Q: What surface does the binder cover on the target, M penetrans family 1 protein from Flavobacteriales?

The target: MRFFKYILPITAFLLIFSFVDHDFHTSTTKIELNSGSTSLNFTSKFVTADLEEGLGVSLQNEAEFKAAVERYLKSNFTVKINGVSKSYNFASVQTSPKATRLYFEIPNVGEIKSIEIRNAMLVNVFADQQNFMTFSINGKRDNFVSRKGNEVGKINL

The starting minibinder, 63 residues long: SDADEDEAMIAILEELMFPIMMVLFNADDDGDGDDDEDRKRRLLRPLMRRQRRLERRIAARAQ

This is the structural model for those sequences.
């Protein structure tokens, strides 16, 4: 009965599919230093609805939303280069109903020996938040995923 | 050890997830990406579920 084929396994299969769209929360950030450049560039992509929920600000109030996102990023995304805390400059925020992209940079970086990033974006809003980070620095690549309770990654170059 | 094997599997799962995340990163942000995003999210789900199971197993052994 319990493993027999008709009603129970079909029901379990359908229940699994019923929950597919709401099971995880993610973001992605590219951290790049291209050959010939002195600017460390950051591009982050977030689900707009996730930011709206975490900030309590609707995209319909776009100026307020962009300002809230910038303040939230500054409080929850921090960078150390060679052990030294660095401030980054906001270049732009591009919003759409589905995705919000953040562009920010640290200008005039010298030789990078290490990068340490605290990325706590949305980890206190969604228990399953995973923040994917990919590094491409002078041809060297690395990856790190931050989550609640493991929010700091260090890359040695 | 069993914990070392579980940590190695988590690393493999993350290596599989990053290319999928980068495809989603490059995807068009207007409303017409829903089917592609849903398909990529469906590919991610079993990987993330297995990763979380392994993480819980590692945490249980450390107690």
């Amino acid at each position: 009965m319990r493993f027999f084929k008709y009603i129970l396994p079909i029901t379990a299969f359908l229940l699994i599919f019923s929950f597919v769209d709401h099971d995880f929360h993610t973001s992605t950030t590219k951290i790049e230093l291209n050959s010939g450049s002195t600017s460390l560039n950051f591009t982050s992509k977030f689900v707009t609805a996730d930011l709206e929920e975490g900030l309590g600000v609707s995209l319909q109030n776009e100026a307020e939303f962009k300002a809230a996102v910038e303040r939230y990023l500054k409080s929850n995304f921090t960078v150390k280069i060679n052990g030294v805390s660095k401030s980054y400059n906001f270049a732009s925020v591009q919003t759409s109903p589905k995705a919000t992209r953040l562009y920010f940079e640290i200008p005039n970086v010298g030789e990078i020996k290490s990068i340490e990033i605290r990325n706590a974006m949305l980890v206190n809003v969604f228990a399953d938040q995973q923040n994917f980070m990919t590094f491409s620095i002078n041809g060297k690549r690395d990856n790190f995923v931050s989550r609640k309770g493991n929010e700091v990654g260090k890359i040695n170059l | 050890s069993d914990a070392d094997e579980d940590e190695a599997m988590i690393a493999i799962l993350e290596e599989l997830m990053f290319p999928i995340m980068m495809v989603l990163f490059n995807a068009d942000d207007d409303g017409d990406g829903d089917d592609d995003e849903d398909r990529k999210r469906r590919l991610l789900r079993p990987l993330m579920r297995r990763q979380r199971r392994l993480e819980r197993r590692i945490a249980a052994r450390a107690q």

A: It covers a face of strands and nearby loops. Binder helix 1 lies across target Thr28, Phe132 and Val145, the following loop passes target Lys45 and Arg101, and helix 2 meets target Phe24 and Arg147. All structures and binding effects here are computed, not measured, and may be mistaken.

Q: With the starting design as the template, how does Phe25His/Asp32Glu/Met48Phe fare in the first round?

A: It ranks far lower. Binder Phe25 rests against target Thr28, Lys30, Thr43 and Lys45, Met48 lies on target Phe24, Thr26 and Phe132, and Asp32 has no steady partner. The variant cannot be placed reliably, so no single replacement can be blamed.

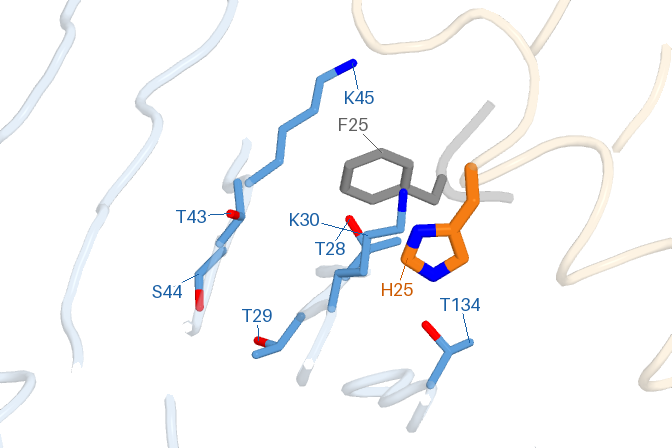
Phe25His near target Thr28, Lys30 and Lys45, with the old side chain gray, the new one orange and target residues blue. In every panel, a dashed line is a polar contact in that particular model; the text counts only contacts that most of the models share.

Q: And Met21Leu/Phe25His?

A: This pair is superior by the score and becomes the template. Binder Leu21 stays on target Phe132 and shifts from Thr26 to Thr28. His25 sits roughly where Phe25 did but adds a hydrogen bond to target Thr28, and binder Asn26 gains one to target Lys30. A ring with polar atoms plausibly suits this polar patch, though Leu21 may share the credit. Histidine alone evidently does not explain the previous round.

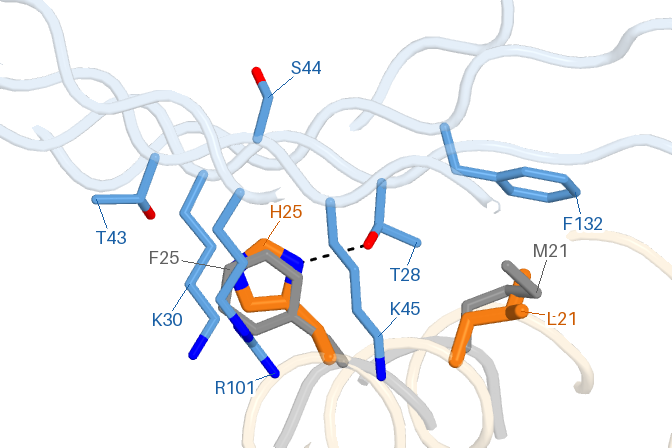
Phe25His and Met21Leu beside target Thr28, Lys30 and Phe132.

Q: What comes of Glu14Ile/Leu21Pro/Asp36Glu?

A: It is a much poorer predicted binder, with no dependable pose. In the template, binder Glu14 forms a salt bridge with target Arg147, Leu21 covers target Thr28 and Phe132, and Asp36 has no lasting contact. Proline lacks the backbone hydrogen that a helix needs, so Pro21 is a reasonable suspect, although it is not isolated.

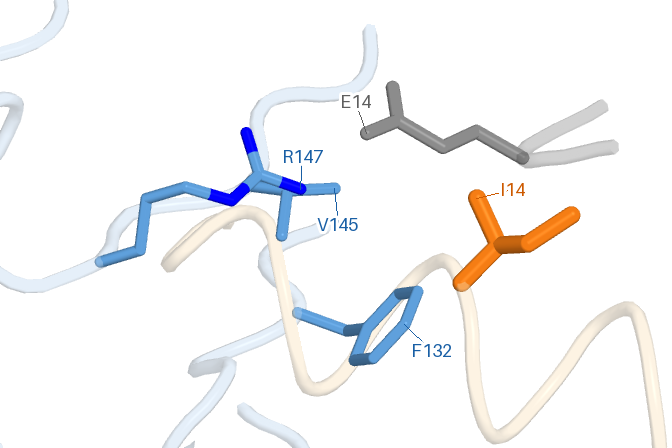
Glu14Ile laid onto the template's pose, near target Phe132, Val145 and Arg147.

Q: How about Met17Trp/Arg49Tyr/Arg52Tyr?

A: These are predicted to be severely damaging. Binder Met17 lies on target Phe132, Arg49 grazes target Phe24, and Arg52 leans on that ring while pairing with target Asp128. The large aromatic replacements may crowd the interface, and tyrosine cannot form the salt bridge, but no trustworthy complex emerges to check either idea.

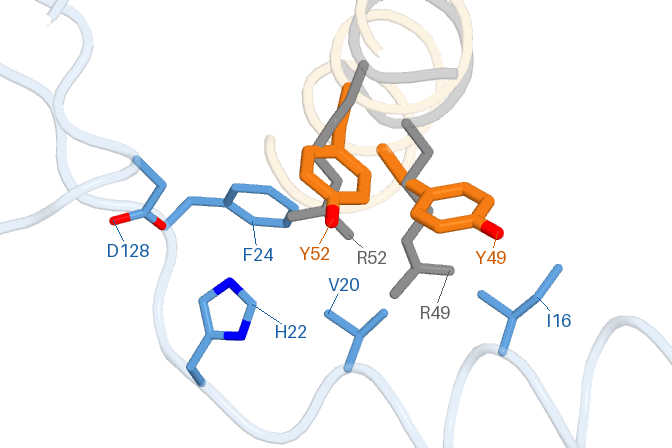
Arg52Tyr and Arg49Tyr near target His22, Phe24 and Asp128.

Q: What does Met22Phe/Val23Ala/Met48Leu do?

A: It ranks higher and is the new template. In helix 1, binder Phe22 keeps methionine's contacts with target Thr28, Lys30 and Thr134 and extends to Thr29, Phe132 and Met133. Position 23 has no steady contact either way, and Leu48 retains target Phe24 while losing Thr26. The broad ring lying across the strands is the likeliest source of the gain, but the replacements come together.

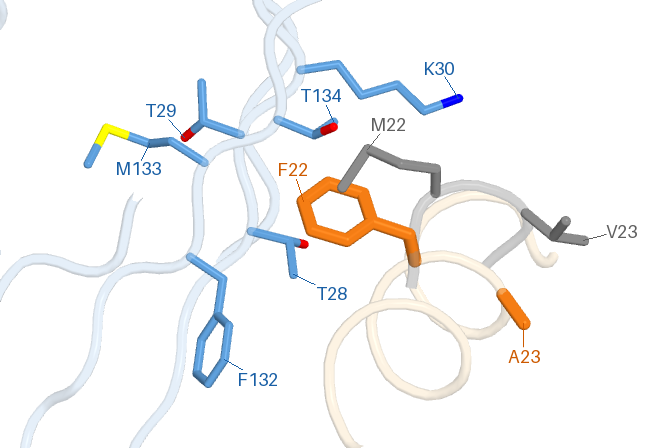
Met22Phe and Val23Ala, with target Thr28, Lys30, Phe132 and Thr134.

Q: And Arg45Ser/Arg52Val?

A: The pair is predicted to be neutral, so the template stands. In helix 2, binder Arg45 has no steady contact by this stage, and serine only brushes target Phe24. Val52 gives up the salt bridge to target Asp128 and rests on Phe24 instead. That bridge seems dispensable, or else the new packing offsets its loss.

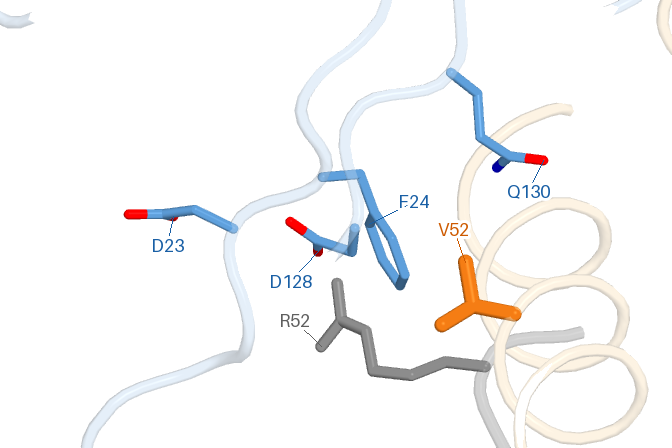
Arg52Val near target Asp23, Phe24 and Asp128.

Q: What about His25Leu/Glu55Asp?

A: It is far inferior by the score, and its placement is uncertain. Leucine cannot make the hydrogen bond from binder His25 to target Thr28, and the shorter Asp55 may not reach target Arg147 as glutamate does. Either loss could matter.

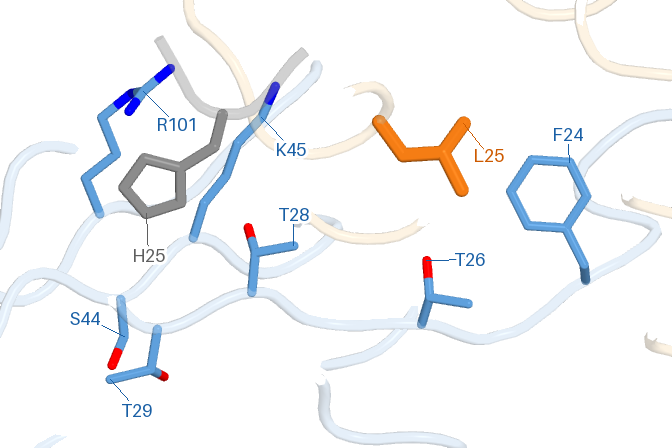
His25Leu laid onto the template's pose, near target Thr28, Lys45 and Arg101.

Q: How does Phe18Ser fare?

A: It is predicted to be strongly deleterious. From helix 1, binder Phe18 spreads over target Phe132, Asn143, Phe144 and Val145, whereas serine reaches only Phe132. As this is the sole replacement, the loss traces to position 18, probably because a small polar group leaves a largely hydrophobic patch uncovered.

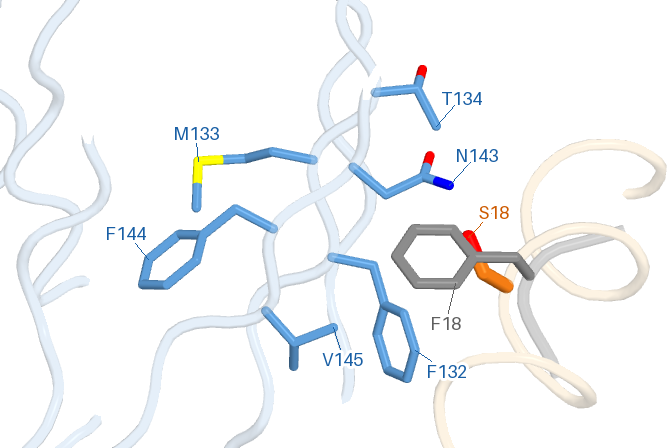
Phe18Ser beside target Phe132, Asn143, Phe144 and Val145.

Q: And Phe18Met/Asp29Trp?

A: The variant ranks much lower. Binder Met18 touches target Phe132 and Asn143 but misses Phe144 and Val145. In the binder's loop, Trp29 still lies against target Arg101, without aspartate's salt bridge. A flexible chain may be a poor substitute for the flat ring, though the lost charge could also be responsible.

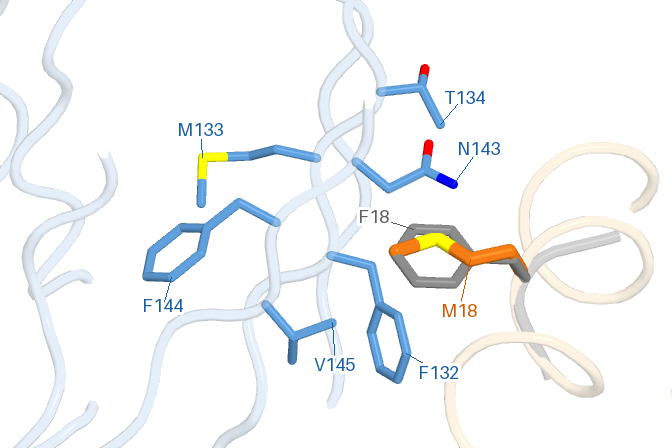
Phe18Met with target Phe132, Asn143, Phe144 and Val145.

Q: What follows from Phe18Trp/Ala27Glu/Arg41Ala?

A: The result is a poorer predicted binder. Binder Trp18 keeps the phenylalanine's partners and adds target Met133, Glu27 preserves the backbone hydrogen bond to target Arg101, and Ala41 removes a positive charge near target Lys45. However, binder Glu14 leaves target Val145, and binder Met17 leaves target Phe132. The larger ring may displace its neighbours, but it is not tested alone.

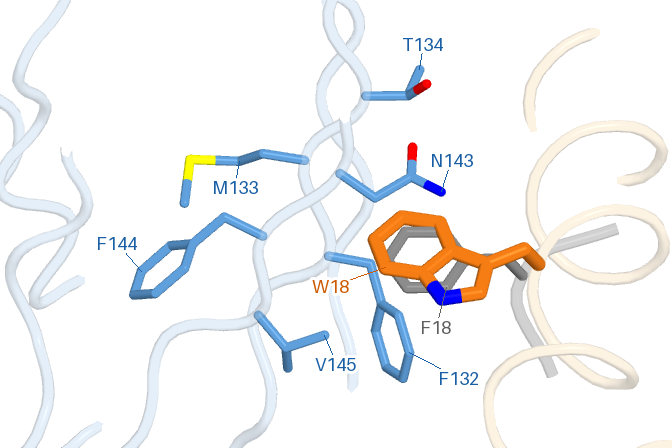
Phe18Trp with target Phe132, Met133, Phe144 and Val145.

Q: How does Leu21Val/Phe22Met/Leu48Phe compare?

A: It is inferior by the score. Binder Val21 still touches target Phe132, and Phe48 reaches beyond target Phe24 to Asp128 and Gln130. Met22, however, gives up target Thr29, Phe132 and Met133. This fits a preference for the ring at position 22, without clearing the other replacements.

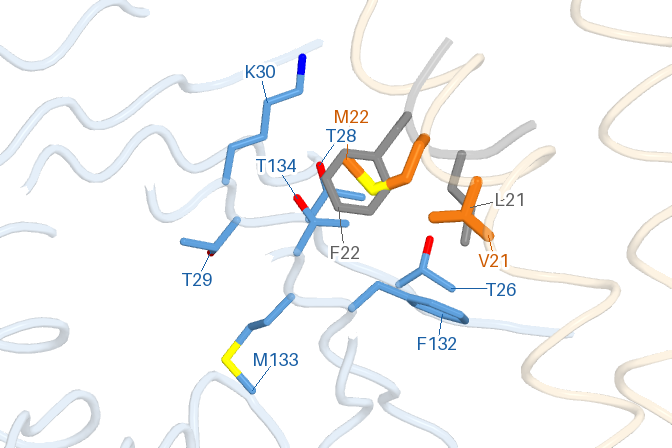
Phe22Met and Leu21Val near target Thr26, Thr28, Phe132 and Met133.

Q: And Glu14Asp/Leu21Ala?

A: Together they are predicted to be highly damaging. Binder Asp14 keeps both the contact with target Val145 and the salt bridge to Arg147, and Ala21 still meets target Phe132, so the contacts do not explain the drop. Alanine may simply fill too little space.

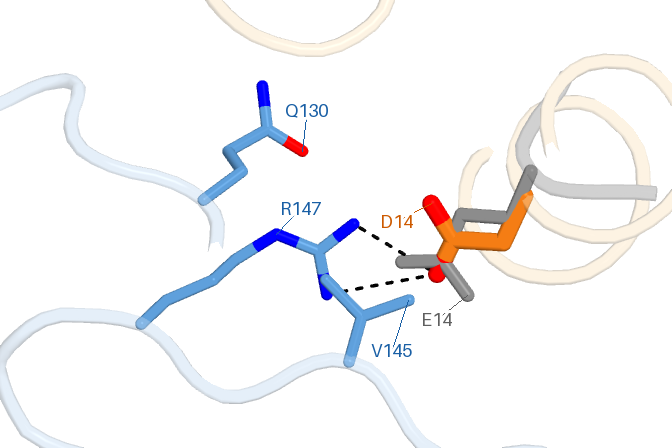
Glu14Asp beside target Gln130, Val145 and Arg147.

Q: What is the effect of Asp34Ser?

A: It is predicted to be tolerated, ranking about level with the template, which is kept. Neither side chain at this binder loop position holds a steady target contact, so the charge there appears to matter little.

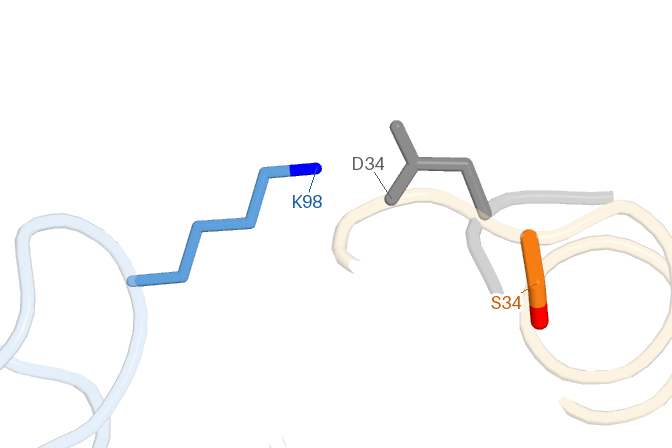
Asp34Ser near target Lys98.

Q: What about Glu14Ile?

A: It is a better predicted binder and takes over as the template. Binder Glu14 lies on target Val145 and pairs with Arg147, while isoleucine only skims these residues, Gln130 and Phe132. Such light contacts do not readily explain the gain. A nonpolar side chain may suit the edge of the hydrophobic patch, where a charge would be partly shielded from water. The result also points suspicion in the third round toward the other replacements.

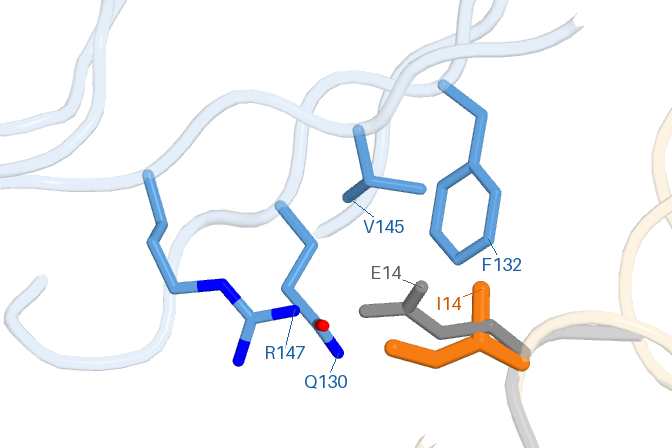
Glu14Ile with target Gln130, Phe132, Val145 and Arg147.

Q: How does Met17Ala/Ile20Val do?

A: It ranks far lower and finds no convincing pose. Binder Met17 lies on target Phe132, while its helix neighbour Ile20 has no steady target contact. Trimming both may uncover that ring or loosen the binder's own packing.

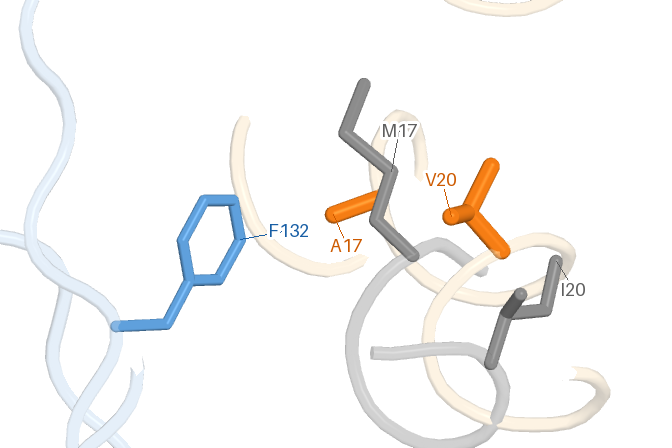
Met17Ala and Ile20Val laid onto the template's pose, near target Phe132.

Q: And Pro19Asp/Asn26Asp/Arg56Glu?

A: The set is predicted to be very deleterious, leaving the binding mode unresolved. Of these binder residues, only Asn26 has a steady partner, through its hydrogen bond to target Lys30. Aspartate could in principle pair with that lysine, so the contacts offer no clear cause. Added negative charge or a change in the shape of helix 1 might contribute.

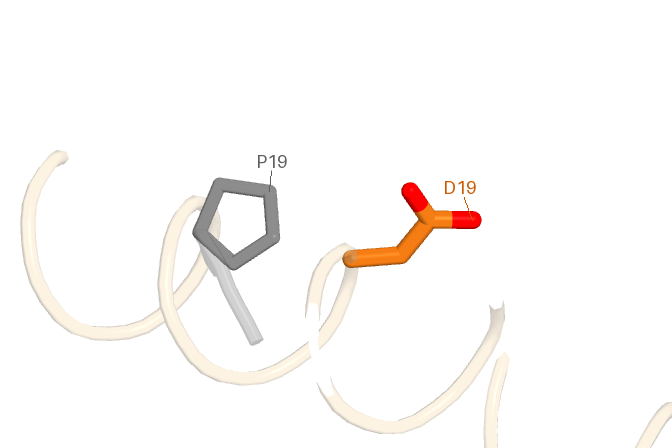
Pro19Asp laid onto the template's pose, with no target residue close enough to be drawn.

Q: What happens with Glu15Arg/Phe22Met/Asn26Asp?

A: By the score it is greatly inferior, and no reliable arrangement appears. Binder Glu15 just grazes target Asn143, Phe22 spans the strands from target Thr28 to Thr134, and Asn26 bonds to target Lys30. Met22 and Asp26 each occur in an earlier lower-ranked variant, but always in company, so the blame stays shared.

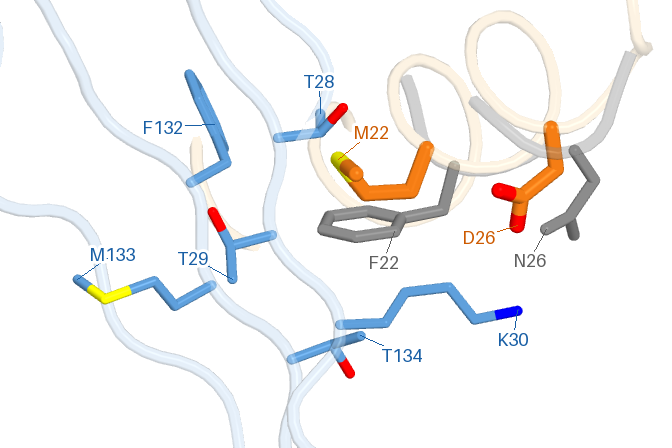
Phe22Met and Asn26Asp laid onto the template's pose, near target Thr28, Lys30 and Phe132.

Q: And Gly33Pro?

A: It makes a far poorer predicted binder, without a credible pose. Binder Gly33 has no steady target contact, so the effect is probably indirect. Glycine allows backbone angles that proline forbids, and the loop may need them to bring Asp29 and Asp32 up to target Arg101 and Lys98.

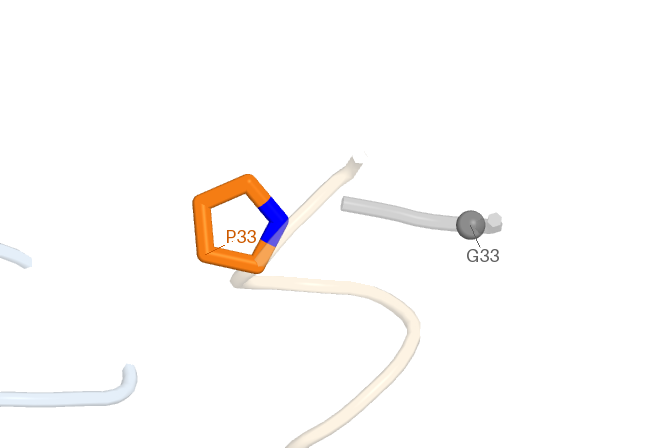
Gly33Pro laid onto the template's pose, with no target residue near enough to be drawn.

Q: How does Asp32Glu/Leu43Arg turn out?

A: It ranks much lower, and the complex cannot be modelled with confidence. In this template, binder Asp32 forms a salt bridge with target Lys98, which a longer side chain might disturb. Binder Leu43 has no steady target contact, but arginine there could upset the packing of helix 2. Glu32 also occurs in the first round, though neither variant isolates it.

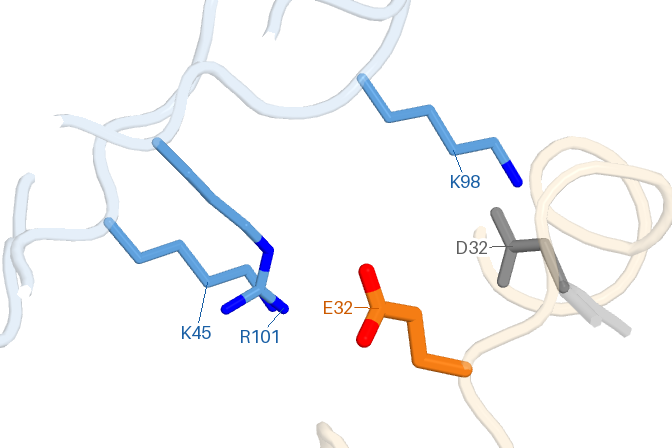
Asp32Glu laid onto the template's pose, near target Lys45, Lys98 and Arg101.

Q: Which design is the best overall?

A: The one carrying Glu14Ile/Met21Leu/Met22Phe/Val23Ala/Phe25His/Met48Leu. It is a far better predicted binder than the start, and its interface is modelled with confidence.

Its sequence: SDADEDEAMIAILIELMFPILFALHNADDDGDGDDDEDRKRRLLRPLLRRQRRLERRIAARAQ

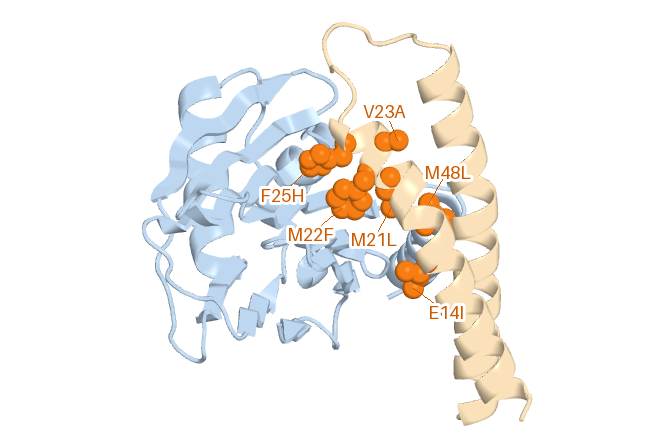
The whole final complex, with the target pale blue, the binder pale orange and side chains that differ from the start as orange spheres.

Q: What does this target want from a binder?

A: The predictions favor a helix that lays hydrophobic side chains around target Phe132: binder Met17, Phe18, Leu21 and Phe22, with Ile14 at the edge. The evidence is most direct for phenylalanine over serine at 18 and isoleucine over glutamate at 14. Support for the others comes from combined replacements.

Beside this patch, they favor polar partners, with binder His25 bonding to target Thr28 and Asn26 to target Lys30. The best design also has an acidic loop, whose Asp29 and Asp32 meet target Arg101 and Lys98. On helix 2, Leu48 covers target Phe24 and Glu55 pairs with target Arg147, while binder positions 45 and 52, like 34 in the loop, appear more forgiving.

The predictions argue against proline at binder position 33 and, less directly, at 21, and against shrinking the side chains that surround target Phe132. Extra bulk, extra contacts and salt bridges do not by themselves ensure better predicted binding.